# Designing a minibinder for a Knr4/Smi1-like protein

The target, a Knr4/Smi1-like domain-containing protein from Bacillales, poses a mixed chemical problem. Its site combines acidic side chains, hydrophobic patches and loop backbone, and a partner must replace the water around whichever polar groups it covers. All structures and outcomes here are computed predictions, not measurements.

Target sequence: MKLKQLFQNKKVLFTGGVELSEVEKAEKELSVSFPEDYKELLIEYGAISVGSHEISALGVEGDLNVVELTKEEREFAPNNELQEYIVIQNLGIEGLLIVLDSEGNVYEYVNGKFKKIYKDFYSYLKMEICV

Starting binder: GARRRRRELVAERDLVVRSENGPLSPWVADFVQARRARLERRARYRYRRRGAGRVEFPERDVTLRYLGDDSLQVRVRVRYRVTERPRRRR

Modelled complex:
Amino acid sequence: MKLKQLFQNKKVLFTGGVELSEVEKAEKELSVSFPEDYKELLIEYGAISVGSHEISALGVEGDLNVVELTKEEREFAPNNELQEYIVIQNLGIEGLLIVLDSEGNVYEYVNGKFKKIYKDFYSYLKMEICV
Amino acid sequence: GARRRRRELVAERDLVVRSENGPLSPWVADFVQARRARLERRARYRYRRRGAGRVEFPERDVTLRYLGDDSLQVRVRVRYRVTERPRRRR
Repeated sequence: MKLKQLFQNKKVLFTGGVELSEVEKAEKELSVSFPEDYKELLIEYGAISVGSHEISALGVEGDLNVVELTKEEREFAPNNELQEYIVIQNLGIEGLLIVLDSEGNVYEYVNGKFKKIYKDFYSYLKMEICV
Repeated sequence: GARRRRRELVAERDLVVRSENGPLSPWVADFVQARRARLERRARYRYRRRGAGRVEFPERDVTLRYLGDDSLQVRVRVRYRVTERPRRRR
């Protein structure tokens, strides 16, 4: 499994994964298909903490729950522009978010602007989180 | 007299974490600090967007409970005091 190799010898705290049925429920609640590499995280690990980074997932309540986080940020976003994205991380810097689309693209989002930073979630983890 | 509106709110998060590679380490302190700081930054952003003039954090509590070999329950409770900015409408 790709994530296990990536996390090898890293200090990773995790909350524990969920069943696929819970992932499918979250996809329906958010009306977004989750990328396969992100689903791997949700099923095998749940939310993770590595260094100062936290990645939201399922199986927990609050800001580490991707459904709750995404719904909250959708309330603030102008023009319904986050309706086709999921928010996996709130960096806590003036509303800077990390978001995914259904194709697995990773973006920085702030103040109505998207900047694509990686083509998939695994690359984001490898290059930004597990360094 | 008329006073500025103040509200006190509580954010509380309770979660269990496990370590992927070995025992929970001194990283627990860093994890707790980062978690608390994130809740505060998020509250400040949230209420500023809703017109708050000031957001204060008069109380922050963290409870840690080791649940066994490599598991930790973390509860972070942050009390916010939100003071509304005077409105210029009507």

The 90-residue binder presents its first strand, the following loop and a helix to the target. Each design changes binder residues in the template, the best design so far.

## 1. Positions 31, 38 and 41

The helix takes Phe31 to Gln, Arg38 to Lys and Arg41 to Gln. Phe31 rests on target Leu13 and Ser49, Arg38 pairs with target Glu54, and Arg41 hydrogen-bonds to the target's Gly92 backbone.

Predicted affinity is lost, and the binder's placement becomes uncertain. Polar glutamine may cover the target's leucine poorly.

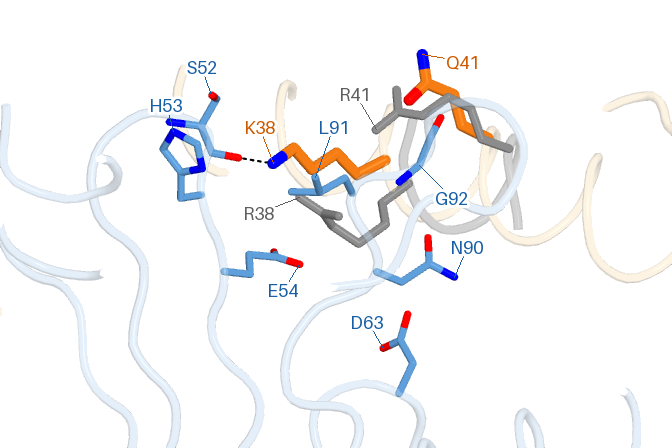
Arg38 to Lys and Arg41 to Gln near target Glu54, Asn90 and Gly92, with old side chains gray, new ones orange and target residues blue. In every panel, a dashed line is a polar contact in that particular model; only those that persist from model to model count as bonds in the text.

## 2. Positions 13, 20 and 39

The changes are Arg13 to Trp, Glu20 to Arg and Leu39 to Gly. Strand residue Arg13 touches target Gly62, loop residue Glu20 meets target Val12, Phe14 and Tyr45, and Leu39 grazes target Asp63.

Modelled binding moves downward, with no reliable pose. Arginine may crowd the loop's site, or glycine may loosen the helix.

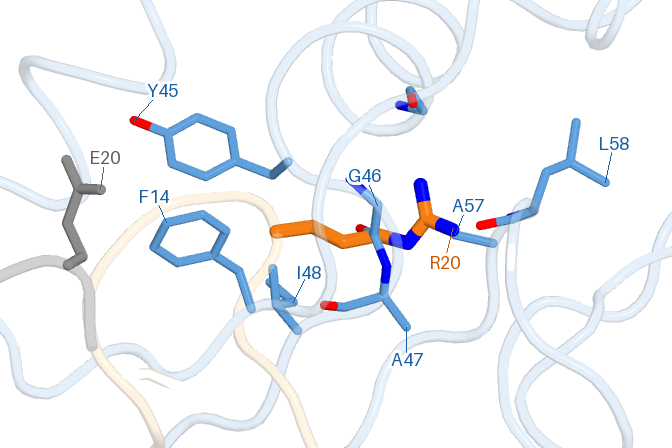
Glu20 to Arg, overlaid on the template's pose, near target Phe14 and Tyr45.

## 3. Positions 19, 35 and 49

This design takes Ser19 to Phe, Arg35 to Asn and Arg49 to Phe. Ser19 skims the target's Val12–Phe14 stretch, Arg35 forms salt bridges with target Glu54 and Asp63, and Arg49 touches target Phe76.

Predicted binding is weaker, and the pose is again unresolved. Short, neutral asparagine may serve the acidic patch poorly.

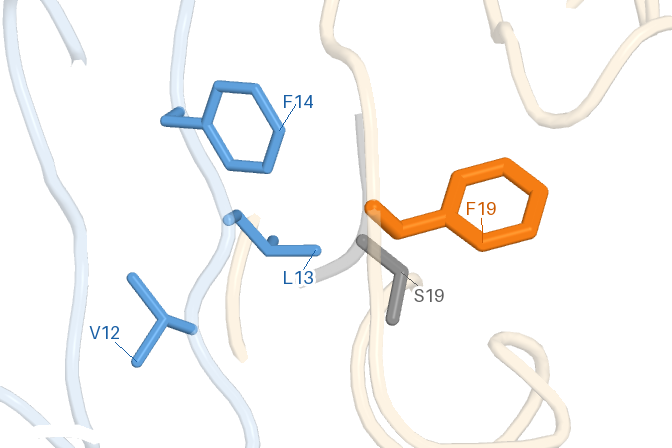
Ser19 to Phe beside target Val12, Leu13 and Phe14.

## 4. Positions 19, 35 and 45

The changes are Ser19 to Val, Arg35 to His and Tyr45 to Thr. The first two sit as just described, while binder Tyr45 lies against target Gly95.

Predicted affinity is neither gained nor lost. Val19 meets target Leu13, and Thr45 has no lasting contact. His35 hydrogen-bonds to target Glu54 and still touches target Leu64, suggesting that a suitable donor can stand in for the charge.

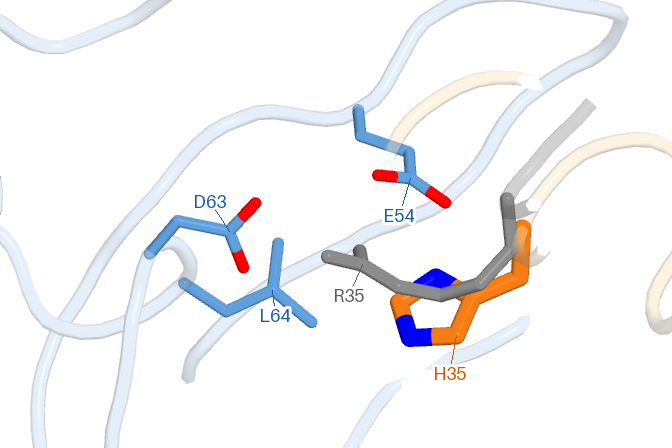
Arg35 to His near target Glu54, Asp63 and Leu64.

## 5. Positions 31, 46 and 48

Here Phe31 goes to Tyr, Arg46 to Met and Arg48 to Tyr. Phe31 covers target Leu13, while the arginines pair with target Glu72 and Glu94 respectively.

Modelled binding moves neither up nor down. Tyr31 preserves the ring's contacts, Met46 rests on target Glu72 and Phe76, and Tyr48 makes no stable contact. The lost salt bridges appear dispensable.

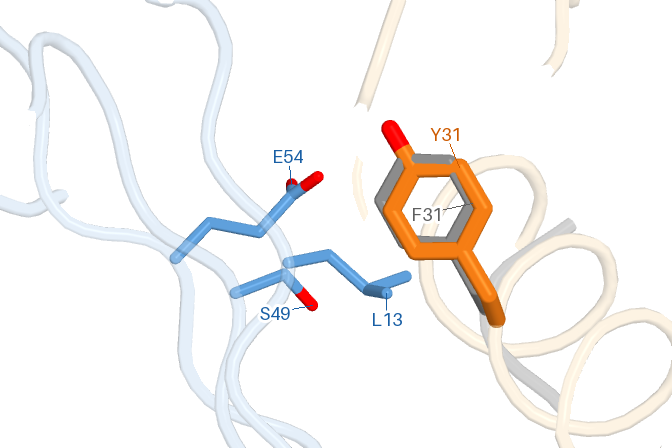
Phe31 to Tyr beside target Leu13, Ser49 and Glu54.

## 6. Positions 18, 27 and 49

The changes are Arg18 to Ser, Trp27 to Tyr and Arg49 to Leu. Arg18 bonds backbone to backbone with target Phe14, Trp27 leans on target Lys11, and Arg49 on target Phe76.

Predicted binding is about the same. These contacts all persist, probably because backbone pairing and simple packing can accommodate different side chains.

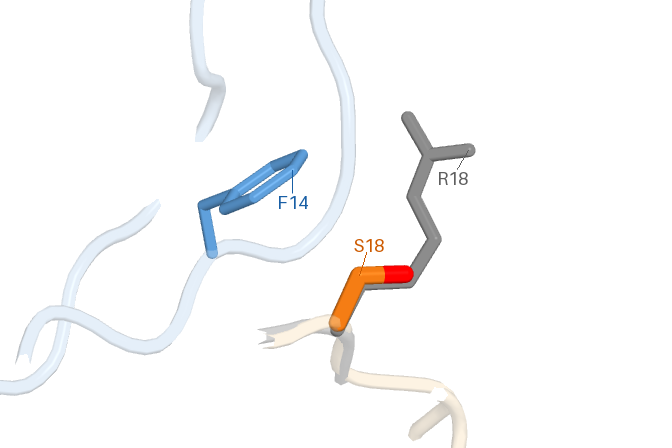
Arg18 to Ser beside target Phe14.

## 7. Positions 20, 34 and 42

This design takes Glu20 to Ala, Ala34 to Asp and Arg42 to Lys. Glu20 hydrogen-bonds to target Tyr45 and the Val12 backbone, helix residue Ala34 has no regular partner, and Arg42 pairs with target Asp63 and Glu72.

Predicted affinity is gained, and this becomes the template. Ala20 keeps the backbone bond and packing against target Val12 and Phe14. Asp34 approaches target Ser52, while Lys42 retains target Asp63 and touches Asn90. Removing a charge from a hydrophobic patch may help, though no change is isolated.

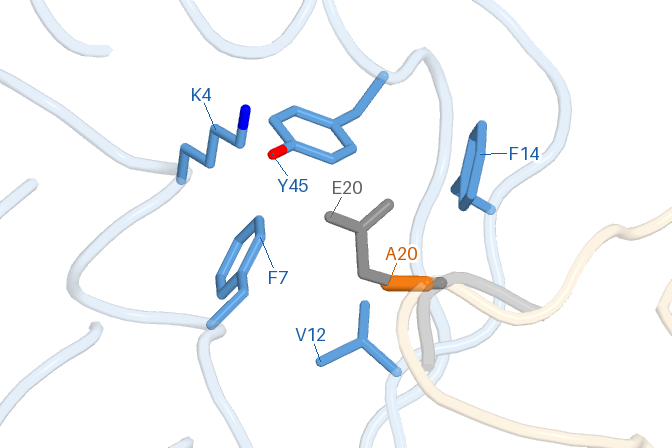
Glu20 to Ala among target Phe7, Val12, Phe14 and Tyr45.

## 8. Positions 19, 41 and 45

The changes are Ser19 to Ala, Arg41 to Gln and Tyr45 to Gln. Ser19 is peripheral, Arg41 bonds to the target's Gly92 backbone, and binder Tyr45 covers target Glu94 and Gly95.

Modelled binding moves downward. Gln41 keeps the backbone bond, but Gln45 trades its packing for a hydrogen bond to target Asn90. Reduced coverage of the target loop may be the cost.

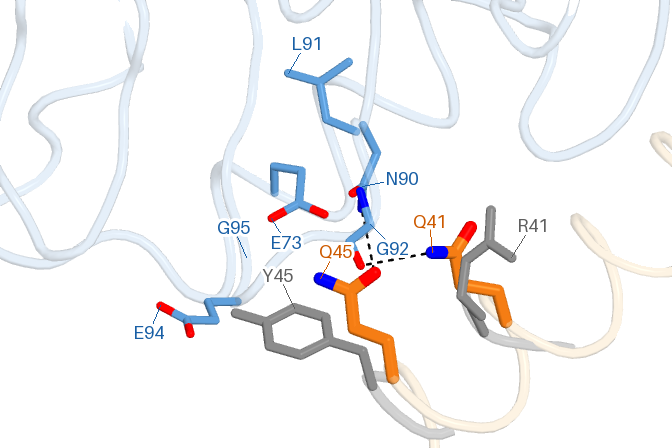
Arg41 to Gln and Tyr45 to Gln near target Asn90, Gly92, Glu94 and Gly95.

## 9. Positions 45 and 59

Binder Tyr45, against target Glu94 and Gly95, goes to Asp. Glu59, on the third strand and without a target partner, goes to Arg.

Predicted binding is weaker. Asp45 hydrogen-bonds to the target's Glu94 and Gly95 backbone, while Arg59 stays unengaged. Binder Arg35 loses its salt bridge to target Asp63, but the contacts do not clearly explain the decline.

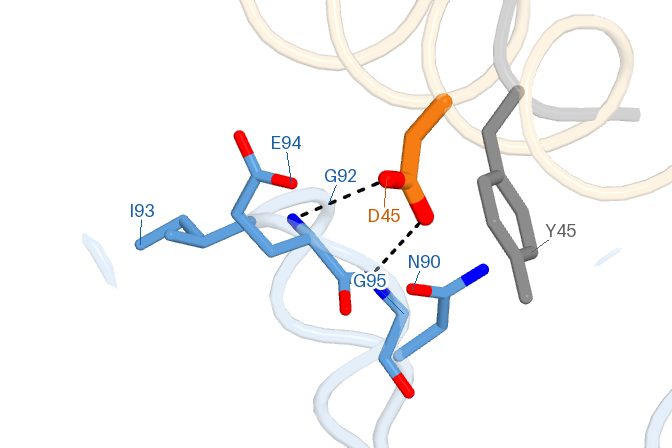
Tyr45 to Asp beside the target's Gly92–Gly95 loop.

## 10. Positions 13, 31 and 39

The changes are Arg13 to Lys, Phe31 to His and Leu39 to Pro. Arg13 and Leu39 brush target Asp63, and Phe31 covers target Leu13 and Ser49.

Much predicted affinity is lost. Lys13 pairs with target Asp63, but His31 shifts to target Gly51 and Pro39 makes no steady contact. A proline-distorted helix and lost hydrophobic packing are both plausible causes.

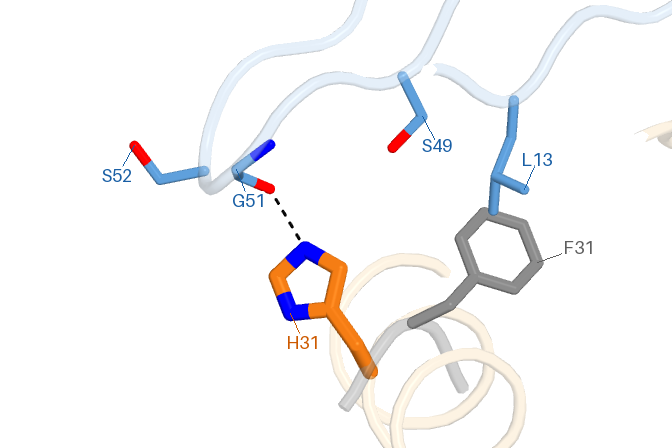
Phe31 to His near target Leu13, Ser49, Gly51 and Ser52.

## 11. Positions 13 and 45

Arg13, skimming the target's Glu61–Asp63 stretch, goes to Phe. Binder Tyr45, on target Glu94 and Gly95, again goes to Asp.

Modelled binding moves upward, and both changes enter the template. Phe13 rests against target Asp63. Asp45 again bonds to the Glu94 and Gly95 backbone, whose amide NH groups suit a carboxylate. Since design 9 shares Asp45, the accompanying change evidently matters.

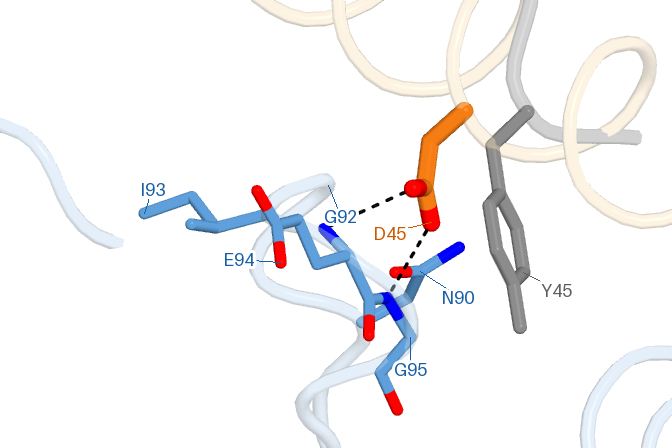
Tyr45 to Asp near target Gly92, Ile93, Glu94 and Gly95.

## 12. Positions 27, 38 and 46

This design takes Trp27 to Leu, Arg38 to Asn and Arg46 to Gly. Trp27 touches target Lys11, and the arginines pair with target Glu54 and Glu72 respectively.

Predicted binding is stronger, giving a new template. Leu27 contacts both target Lys11 and Leu13, Asn38 hydrogen-bonds to target Glu54 and the Ser52 backbone, and Gly46 disengages. Together, the smaller residues may seat the helix better.

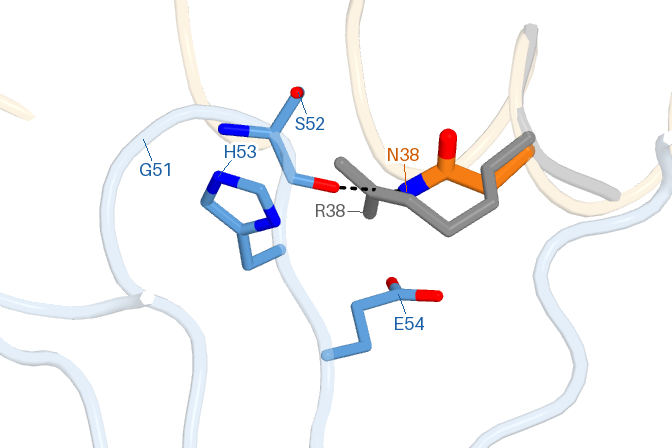
Arg38 to Asn beside target Ser52 and Glu54.

## 13. Positions 13, 27 and 34

The changes are Phe13 to Leu, Leu27 to Val and Asp34 to Glu. The old residues touch target Asp63, Lys11 and Leu13, and Ser52 respectively.

Predicted affinity is lost. Leu13 of the binder only grazes its site, while Val27 keeps its partners and Glu34 adds target Gly51. Looser strand packing, or valine's poor helix propensity, may contribute.

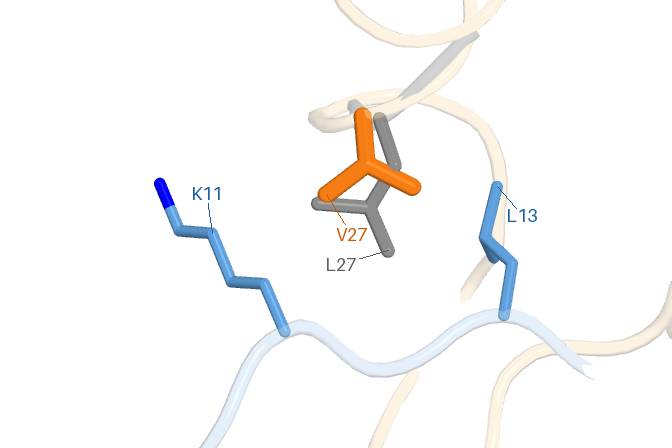
Leu27 to Val beside target Lys11 and Leu13.

## 14. Positions 34, 49 and 50

Here Asp34 goes to Arg, Arg49 to Lys and Arg50 to Phe. Asp34 touches target Ser52, Arg49 pairs with target Glu73 and covers Gly95, and Arg50 meets target Phe76.

Modelled binding moves downward. Arg34 shifts to target Gly51, Lys49 keeps the salt bridge but leaves target Gly95, and Phe50 retains its partner. As with glutamate, a long side chain may fit position 34 poorly.

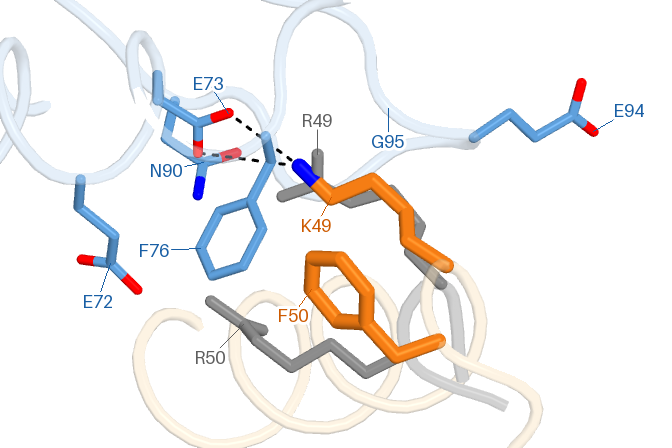
Arg49 to Lys and Arg50 to Phe near target Glu73, Phe76 and Gly95.

## 15. Positions 2 and 21

Ala2, which has no target partner, goes to Gly. Loop residue Asn21, bonded to the target's Phe7 and Lys10 backbone, goes to Asp.

Predicted binding is essentially the same. Gly2 stays free, while Asp21 touches target Gln8 and bonds to the Asn9 backbone, apparently an even exchange.

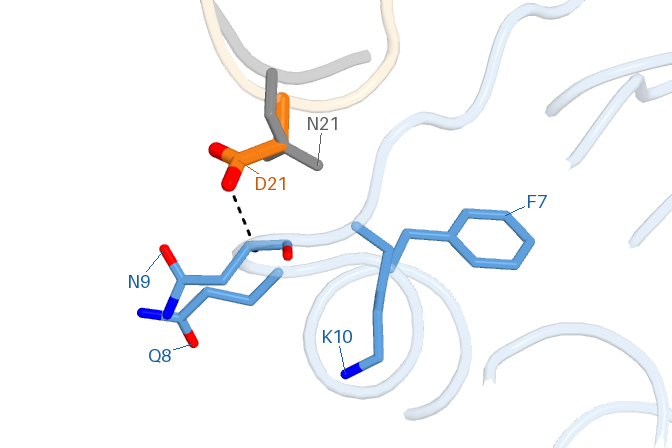
Asn21 to Asp beside target Phe7, Gln8, Asn9 and Lys10.

## 16. Positions 41, 45 and 49

The changes are Arg41 to Tyr, Asp45 to His and Arg49 to Asn. Arg41 bonds to the target's Leu91 backbone, Asp45 to its Glu94 and Gly95 backbone, and Arg49 pairs with target Glu73.

Predicted affinity falls sharply. Tyr41 makes only glancing contact, His45 and Asn49 disengage, and the binder's first strand also loses packing. Releasing this end of the helix probably unsettles the wider interface.

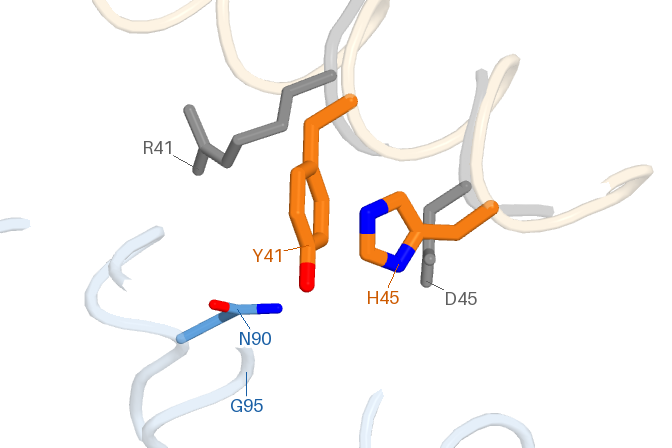
Arg41 to Tyr and Asp45 to His near target Asn90 and Gly95, with the old binder overlaid on the new pose.

## 17. Positions 13 and 19

Phe13, against target Asp63, goes to His. Ser19, skimming the target's Val12–Phe14 stretch, goes to Tyr.

Modelled binding holds level. His13 makes only light contact, and Tyr19 lies along target Lys11, Val12 and Leu13. Binder Ala20 loses its backbone bond to target Val12, perhaps offsetting the added packing.

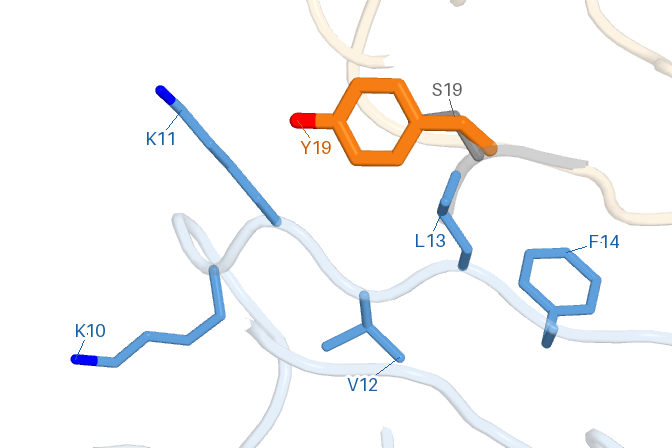
Ser19 to Tyr along target Lys11, Val12 and Leu13.

## What the predictions favor

Design 12 is the best overall, with a confidently modelled interface and far stronger predicted binding than the start. It carries the changes from designs 7, 11 and 12.

Final binder: GARRRRRELVAEFDLVVRSANGPLSPLVADFVQDRRANLERKARDGYRRRGAGRVEFPERDVTLRYLGDDSLQVRVRVRYRVTERPRRRR

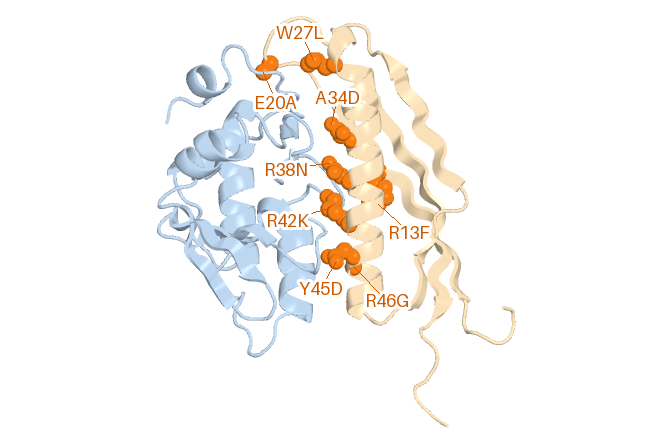
The final complex, with the target pale blue, the binder pale orange and side chains that differ from the start as orange spheres.

Because changes come in groups, individual preferences remain inferences. The predictions favor backbone pairing from binder positions 18 and 20 to target Phe14 and Val12, with a small side chain at 20. They favor Val17, Leu27 and Phe or Tyr at 31 around target Leu13, with Leu15 against target Val60 and Leu64. Target Glu54 and Asp63 suit the donors Arg35, Asn38 and Lys42, with Phe13 alongside and a short Asp34 by target Ser52. Further along the helix, Arg41 and Asp45 hold the target's Leu91–Gly95 backbone, and Arg49 reaches target Glu73.

The predictions argue against Gln or His at 31, Gly or Pro at 39, long side chains at 34, and replacing positions 41, 45 and 49 together. Salt bridges from 46 and 48 appear optional: despite this target's acidity, well-placed backbone bonds and packing seem to matter more than total positive charge.